Side-chain substitutions in a nanobody against ribosomal protein L30e

The target was 50S ribosomal protein L30e from a Candidatus Lokiarchaeota archaeon: MPKRGKSRSYQKAKRKRRTAKKKQFDVNKLINIAVKTGKTIIGTERLKKYITKESLELIILANNCPEEIRMSIELMNSSMEEKIEVFNYPFSSWELGAAAGKPFMIASMGLIDPGDSTLIQDLDKARKVVAPPT

The starting binder was a nanobody of 119 residues: QVQLVESGGGLVQAGGSLRLSCAASGYTSDIIVYGWYRQAPGKERELVAGILVSSGRTYYADSVKGRFTISRDNAKNTVYLQMNSLKPEDTAVYYCAAVDGSRTFRPYWGQGTQVTVSS

Computed backbone of the complex, before any changes:
């Protein structure tokens, strides 16, 4: 199947909530909970400023995050003592912004404290075999 | 703004060594990390090595670990990549990159220097 959910047109999706009720894992809901109950860094400029200064649990990149931004994050993350896990969010910065409850697009964001969200645990479960961190 | 100028590329036989240099000039005080990327024809760019300015902590891609060494001379604002035991698959254009924490999120890039390893 081409995607985890049913495809939908942009305009029709506004009235329909998450139409694929059969999914066990709703990443958008989990991101929303993390923003509302936890501690997050929203947006690429703030993430750049704090990536080496905060204890981030996760970096989330929208699927249309510009390549130069991805490269900057990659370079900064590679040299850290503890590399921060990167989640490639499967949708665009429009969807990531909406998931975070923001009225703007989000190309990248960081998660310091997931709060009440099980996002980190559910992402860990969704992965196949993972090499030990170094 | 920051300018990066690479040098030290060239043609070398397999098993040989090269040392690349990246001289940084301009407003360099806010740079937080330097790195070396490479791009072979028909392939996507890849991060080869990185060095964090504050701690000196380094990173190496698995394909070069044990053969390449990144280092930095703080006094000269120069970053080096010592490349030993070179293989034909190391043939690429090598780019110096820098990211600062205060002005722009885009990396600063050098012009690139060609490394060609003949068998």
């Amino acid at each position: 199947m081409p995607k985890r959910g049913k495809s939908r047109s942009y305009q029709k999706a506004k009235r329909k909530r998450r139409t694929a009720k059969k999914k066990q894992f709703d990443v958008n809901k989990l991101i929303n909970i993390a923003v509302k109950t936890g501690k997050t860094i929203i947006g690429t400029e703030r993430l750049k400023k704090y990536i080496t200064k905060e204890s981030l649990e996760l970096i989330i990149l929208a699927n249309n995050c510009p390549e130069e931004i991805r490269m900057s994050i990659e370079l900064m993350n590679s040299s850290m003592e503890e590399k921060i896990e990167v989640f490639n969010y499967p949708f665009s910065s429009w969807e990531l912004g909406a998931a975070a409850g923001k009225p703007f697009m989000i190309a990248s964001m960081g998660l310091i404290d997931p709060g009440d969200s099980t996002l980190i645990q559910d992402l860990d479960k969704a992965r196949k075999v993972v090499a030990p961190p170094t | 703004q920051v300018q990066l100028v690479e040098s030290g590329g060239g043609l070398v036989q397999a098993g040989g060594s090269l040392r690349l240099s990246c001289a940084a000039s301009g407003y360099t005080s806010d740079i937080i990390v330097y790195g070396w990327y490479r791009q072979a024809p028909g392939k996507e760019r890849e991060l080869v090595a990185g060095i964090l300015v504050s701690s000196g902590r380094t990173y190496y891609a698995d394909s070069v670990k044990g053969r390449f060494t990144i280092s930095r001379d703080n006094a000269k604002n120069t970053v080096y990549l010592q490349m030993n035991s070179l293989k034909p698959e190391d043939t690429a254009v090598y780019y110096c990159a820098a990211v600062d924490g205060s002005r722009t999120f885009r990396p600063y890039w050098g012009q690139g220097t060609q490394v060609t390893v003949s068998s």

The site on the target comprised a helical stretch around Lys48, a helical face bearing Glu68, Met71, Ser72, Leu75, Met76, Ser78 and Ser79, and the following loop, Met80 to Lys83. Residues are numbered sequentially along each chain, and all substitutions were in the binder. Every structure and outcome here was computed, and none was measured in an assay.

Round 1. R57Y replaced a CDR2 arginine that lay against target Ser79, Met80 and Glu81 and hydrogen-bonded to the backbone of the last two. Per the model, it probably lowered affinity relative to the starting design. The variant could not be placed reliably. A rigid ring may follow this loop less well than a flexible polar chain.

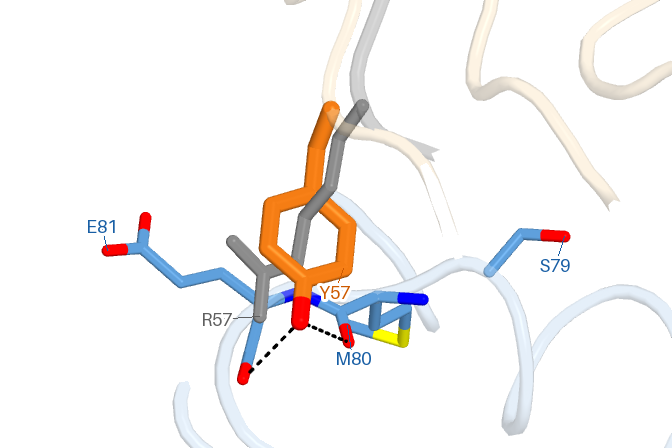
R57Y near target Ser79, Met80 and Glu81, with the old side chain gray, the new one orange and target residues blue. Throughout, dashed lines are the polar contacts of just the one model drawn; the description keeps to bonds found in a majority of the models.

Round 2. R57Y was paired with V99I, at a CDR3 valine touching target Ser72 and Met76. The pair probably impaired predicted binding severely. The pose was again uncertain, but the larger drop suggested that isoleucine's extra bulk was unwelcome against the helix.

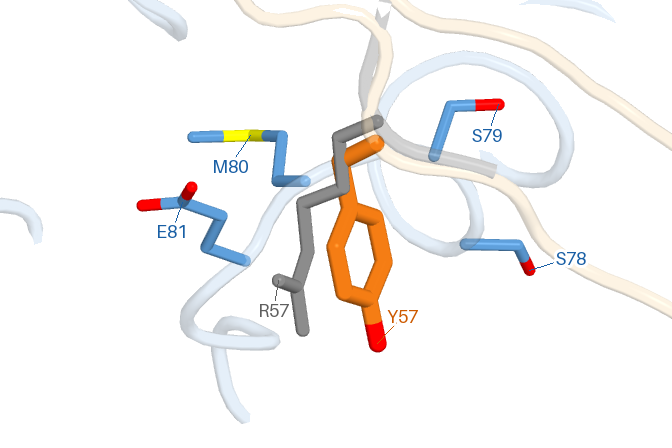
R57Y with target Ser78, Ser79, Met80 and Glu81.

Round 3. V99P changed the same valine, and F105I replaced a CDR3 ring lying among target Thr44, Lys48, Ile69, Ser72, Ile73 and Met76. Introducing both sharply decreased predicted affinity. No dependable pose emerged. Proline may have distorted the loop, or isoleucine may have covered too little surface.

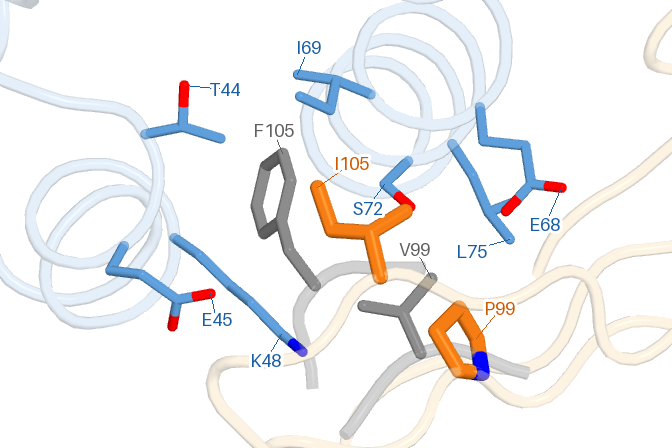
F105I and V99P, overlaid on the earlier design's pose, with target residues including Lys48, Ile69, Ser72 and Leu75.

Round 4. Y59N replaced a CDR2 tyrosine touching target Ser78 and Lys83, and P107M a CDR3 proline touching Glu68. The computed outcome was positive for binding, and this became the best design so far. Asn59 kept only Ser78, while Met107 reached target Met71, Ser72 and Leu75. Binder Phe105 lost its contact with Ile69 and its backbone hydrogen bond to Ser72. Methionine's hydrophobic reach plausibly helped, although neither substitution was tested alone.

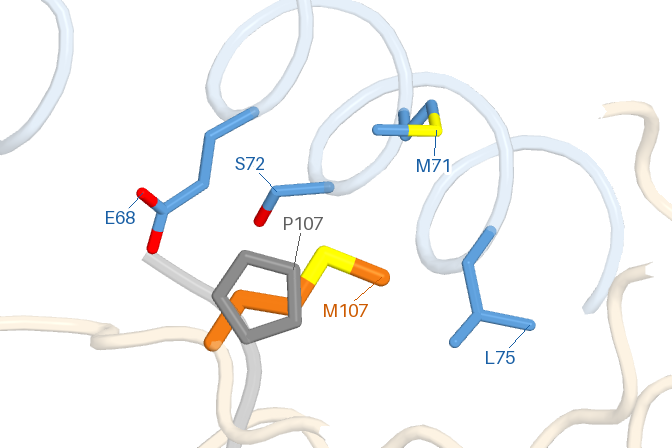
P107M with target Glu68, Met71, Ser72 and Leu75.

Round 5. R57Y was tried in this new background, where Arg57 touched target Met80 and Glu81 and hydrogen-bonded to the Glu81 backbone. Per the model, it probably lowered affinity greatly. The variant had no trustworthy placement, again suggesting that tyrosine fitted the loop poorly.

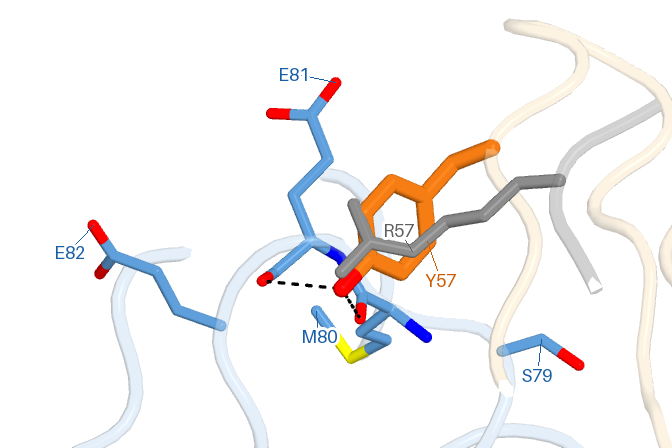
R57Y with target Ser79, Met80, Glu81 and Glu82.

Round 6. V99T put a hydroxyl in place of a methyl on the valine touching target Met76. It probably impaired modelled binding badly. Yet Thr99 hydrogen-bonded to target Lys48 and Ser72 and touched Leu75 and Met76, while binder Asp100 gained a salt bridge to Lys48. These contacts did not explain the loss; burying a polar group may have cost more than the bonds repaid.

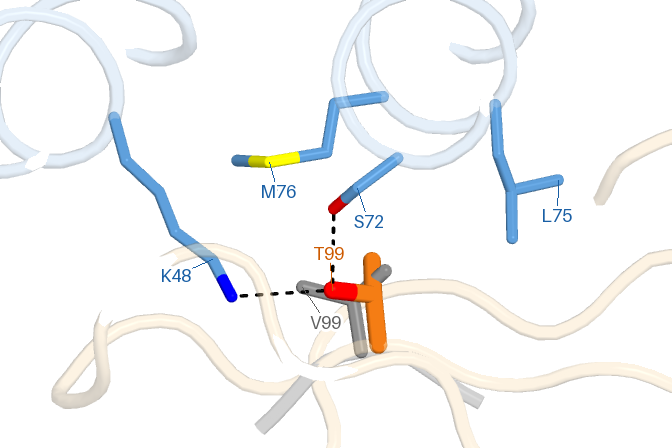
V99T with target Lys48, Ser72, Leu75 and Met76.

Round 7. N59L replaced the asparagine beside target Ser78, and F105L the ring now resting on Lys48, Lys49 and Met76. Introducing them greatly decreased predicted affinity, and the pose was unresolved. Leucine may have been too apolar at 59, too small at 105, or both.

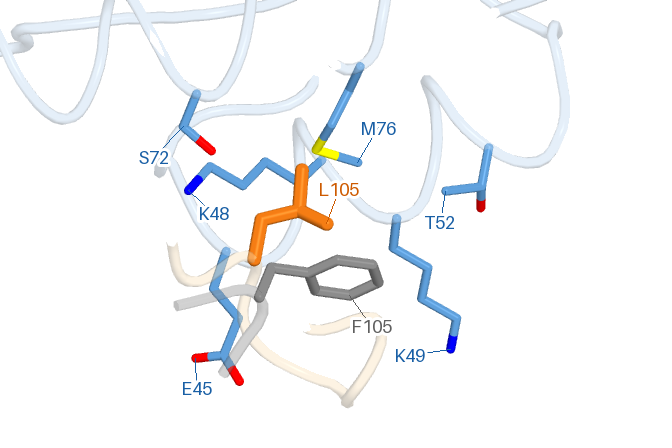
F105L, overlaid on the earlier design's pose, with target residues including Lys48, Lys49 and Met76.

Round 8. L52V shortened a CDR2 leucine against target Ser79, and T104E replaced a CDR3 threonine that grazed Glu45. Against the best design so far, the computed outcome was negative for binding. Val52 kept its contact, but Glu104 brought a negative charge close to target Glu45. Repulsion was a likely cause, though it was not isolated.

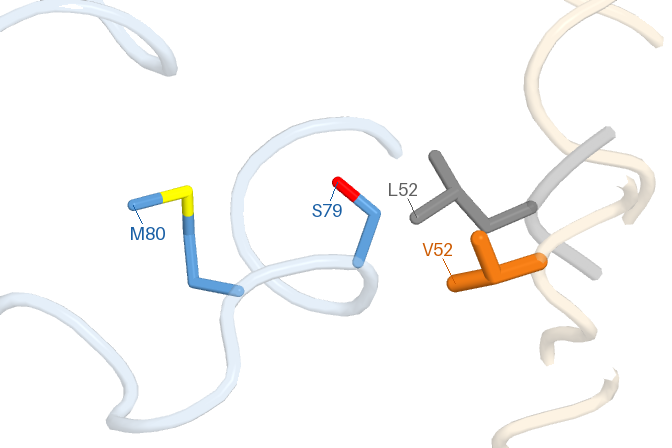
L52V with target Ser79 and Met80.

Round 9. G35P altered a CDR1 glycine in marginal contact with target Leu75, and R103S a CDR3 arginine just reaching Glu45. Per the model, they probably lowered affinity steeply. No reliable complex was obtained. Proline may have strained the backbone, or the positive charge near Glu45 may have been missed.

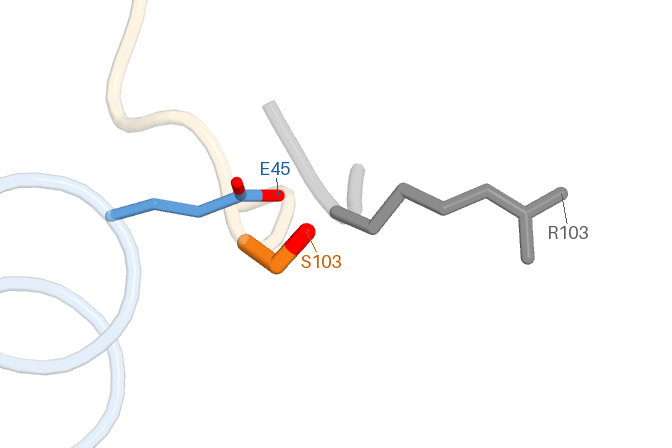
R103S, overlaid on the earlier design's pose, with target Glu45.

Round 10. Y34R replaced a CDR1 tyrosine that brushed target Leu75, and F105A removed the ring from Lys48, Lys49 and Met76. Together they probably impaired predicted binding severely. Arg34 remained peripheral, while Ala105 kept its backbone hydrogen bond and contact with Lys48 but lost Lys49 and Met76. The missing aromatic surface was a plausible cause, although the arginine may have contributed.

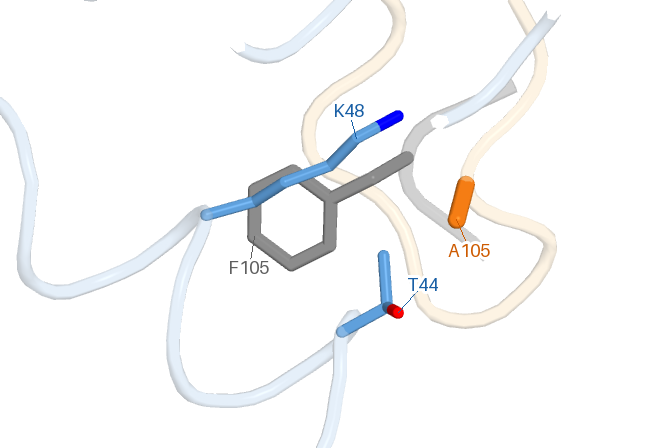
F105A with target Thr44 and Lys48, the old binder overlaid on the new pose.

Round 11. V33L enlarged a CDR1 valine against target Leu75, and N59Y restored the original tyrosine beside Ser78. Introducing the pair decreased predicted affinity by a wide margin. The binder's position was uncertain, so crowding at either site remained conjecture.

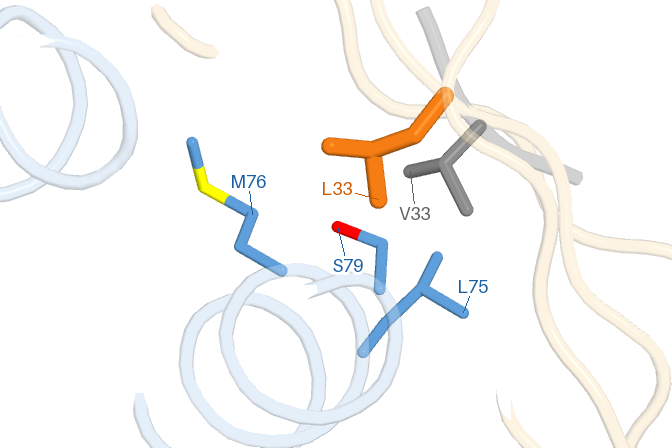
V33L with target Leu75, Met76 and Ser79.

Round 12. L52N exchanged the leucine against target Ser79 for a polar residue of similar size. The computed outcome was positive for binding, and the substitution was carried forward. Asn52 touched the same serine, so the contacts alone did not explain the gain. An amide probably suited this polar neighbour better than a hydrocarbon.

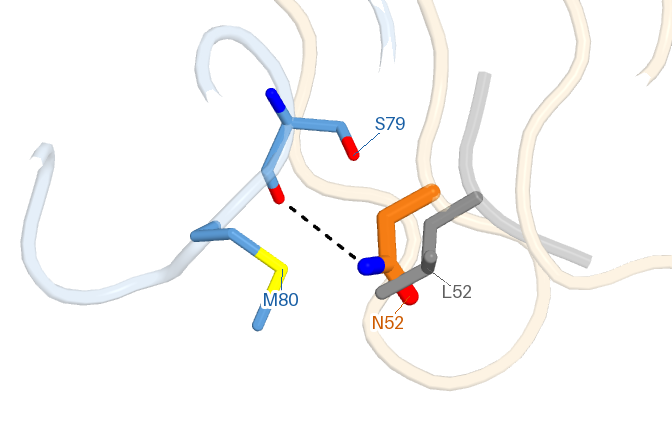
L52N with target Ser79 and Met80.

Round 13. I32M replaced a CDR1 isoleucine that only skimmed target Thr52 and Met76. Per the model, it probably did not alter affinity appreciably, and it was not kept. Met32 met both residues more fully, but extra packing there apparently added little.

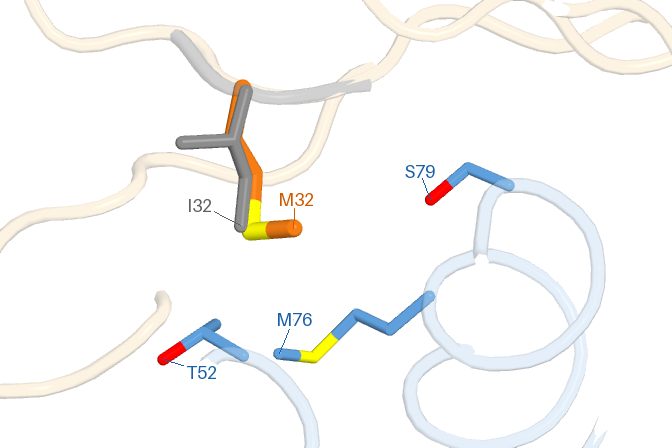
I32M with target Thr52, Met76 and Ser79.

Round 14. Y34L in CDR1 and G50S in CDR2 changed two residues that each lightly touched target Leu75. The pair probably improved modelled binding and gave the new best design so far. Leu34 stayed peripheral, Ser50 hydrogen-bonded to target Ser78, and framework Tyr37 gained a hydrogen bond to target Glu74. These bonds may explain the gain, though the two substitutions were not separated.

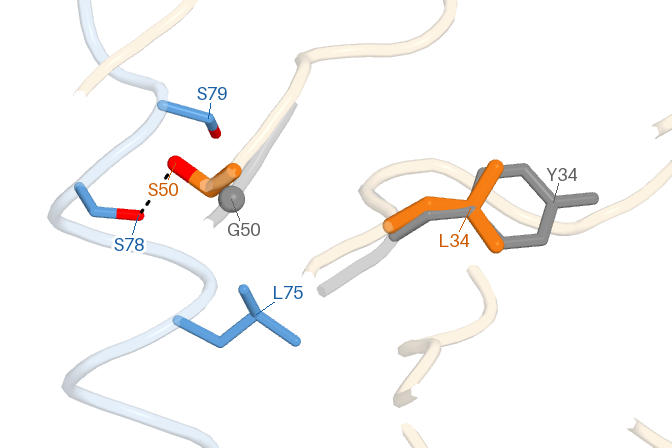
G50S and Y34L with target Leu75, Ser78 and Ser79.

Round 15. A98V enlarged a CDR3 alanine at the fringe of target Leu75, and M107L replaced the methionine spanning Met71, Ser72 and Leu75. Introducing them decreased predicted affinity. Val98 added no contact, Leu107 traded Leu75 for Glu68, and binder Asn52 lost a hydrogen bond to the Ser79 backbone. Branched leucine may have lacked methionine's reach, though valine could share the blame.

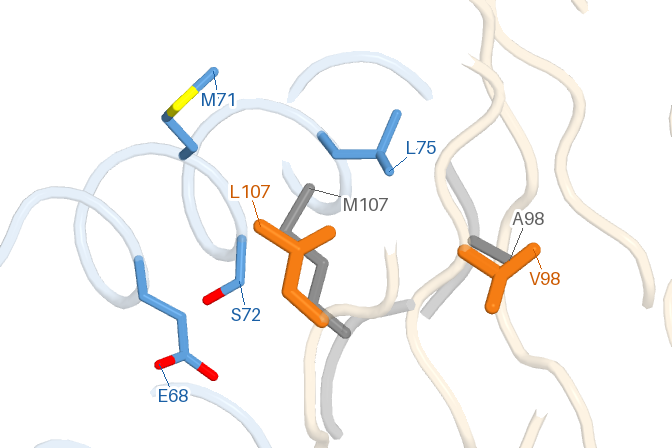
M107L and A98V with target Glu68, Met71, Ser72 and Leu75.

Round 16. R57Q replaced the arginine against target Glu81, and N59S the asparagine against Ser78. The computed outcome was essentially flat for binding, and neither was kept. Both new residues retained those contacts, although binder Thr104 lost touch with target Glu45. Position 57 therefore seemed not to require a positive charge.

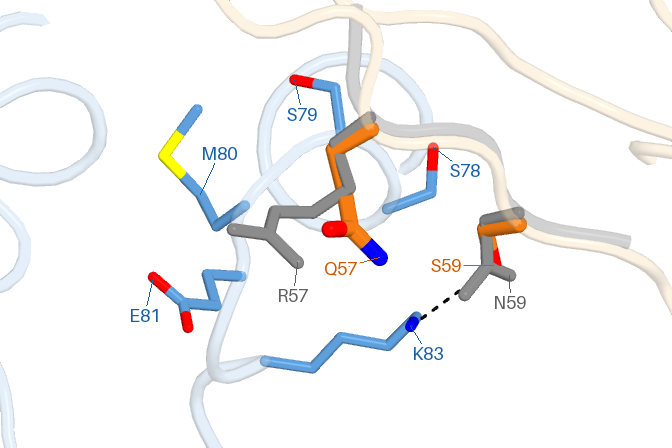
R57Q and N59S with target Ser78, Ser79, Met80, Glu81 and Lys83.

The best design overall came from round 14 and carried Y34L, G50S, L52N, Y59N and P107M. It had a confidently modelled interface and was predicted to bind far better than the start: QVQLVESGGGLVQAGGSLRLSCAASGYTSDIIVLGWYRQAPGKERELVASINVSSGRTNYADSVKGRFTISRDNAKNTVYLQMNSLKPEDTAVYYCAAVDGSRTFRMYWGQGTQVTVSS

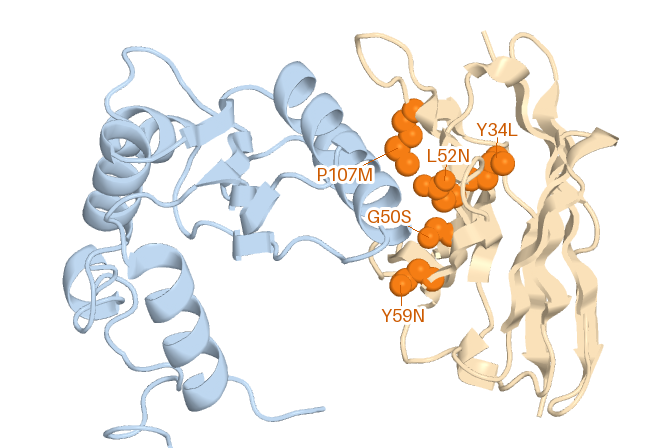
The final complex, with the target pale blue, the binder pale orange and side chains that differ from the start as orange spheres.

The predictions favored a hydrophobic centre over target Met71, Leu75 and Met76. Binder Val33 and Val99 supplied small apolar side chains, Met107 a long flexible one, and Phe105 a ring extending from Met76 to Lys48, Lys49 and Thr52. Framework Tyr37, Arg45, Leu47 and Trp109 completed the cover. Along target Ser78 and Ser79, the predictions favored small polar residues at binder positions 50, 52 and 59, with arginine or glutamine at 57 beside Glu81.

The clearest things to avoid were tyrosine at 57 and threonine at 99, each predicted to weaken binding on its own. Evidence from paired substitutions also argued, less firmly, against shrinking Phe105, enlarging Val33 or Val99, placing proline at 35 or 99, and bringing an acidic side chain near target Glu45.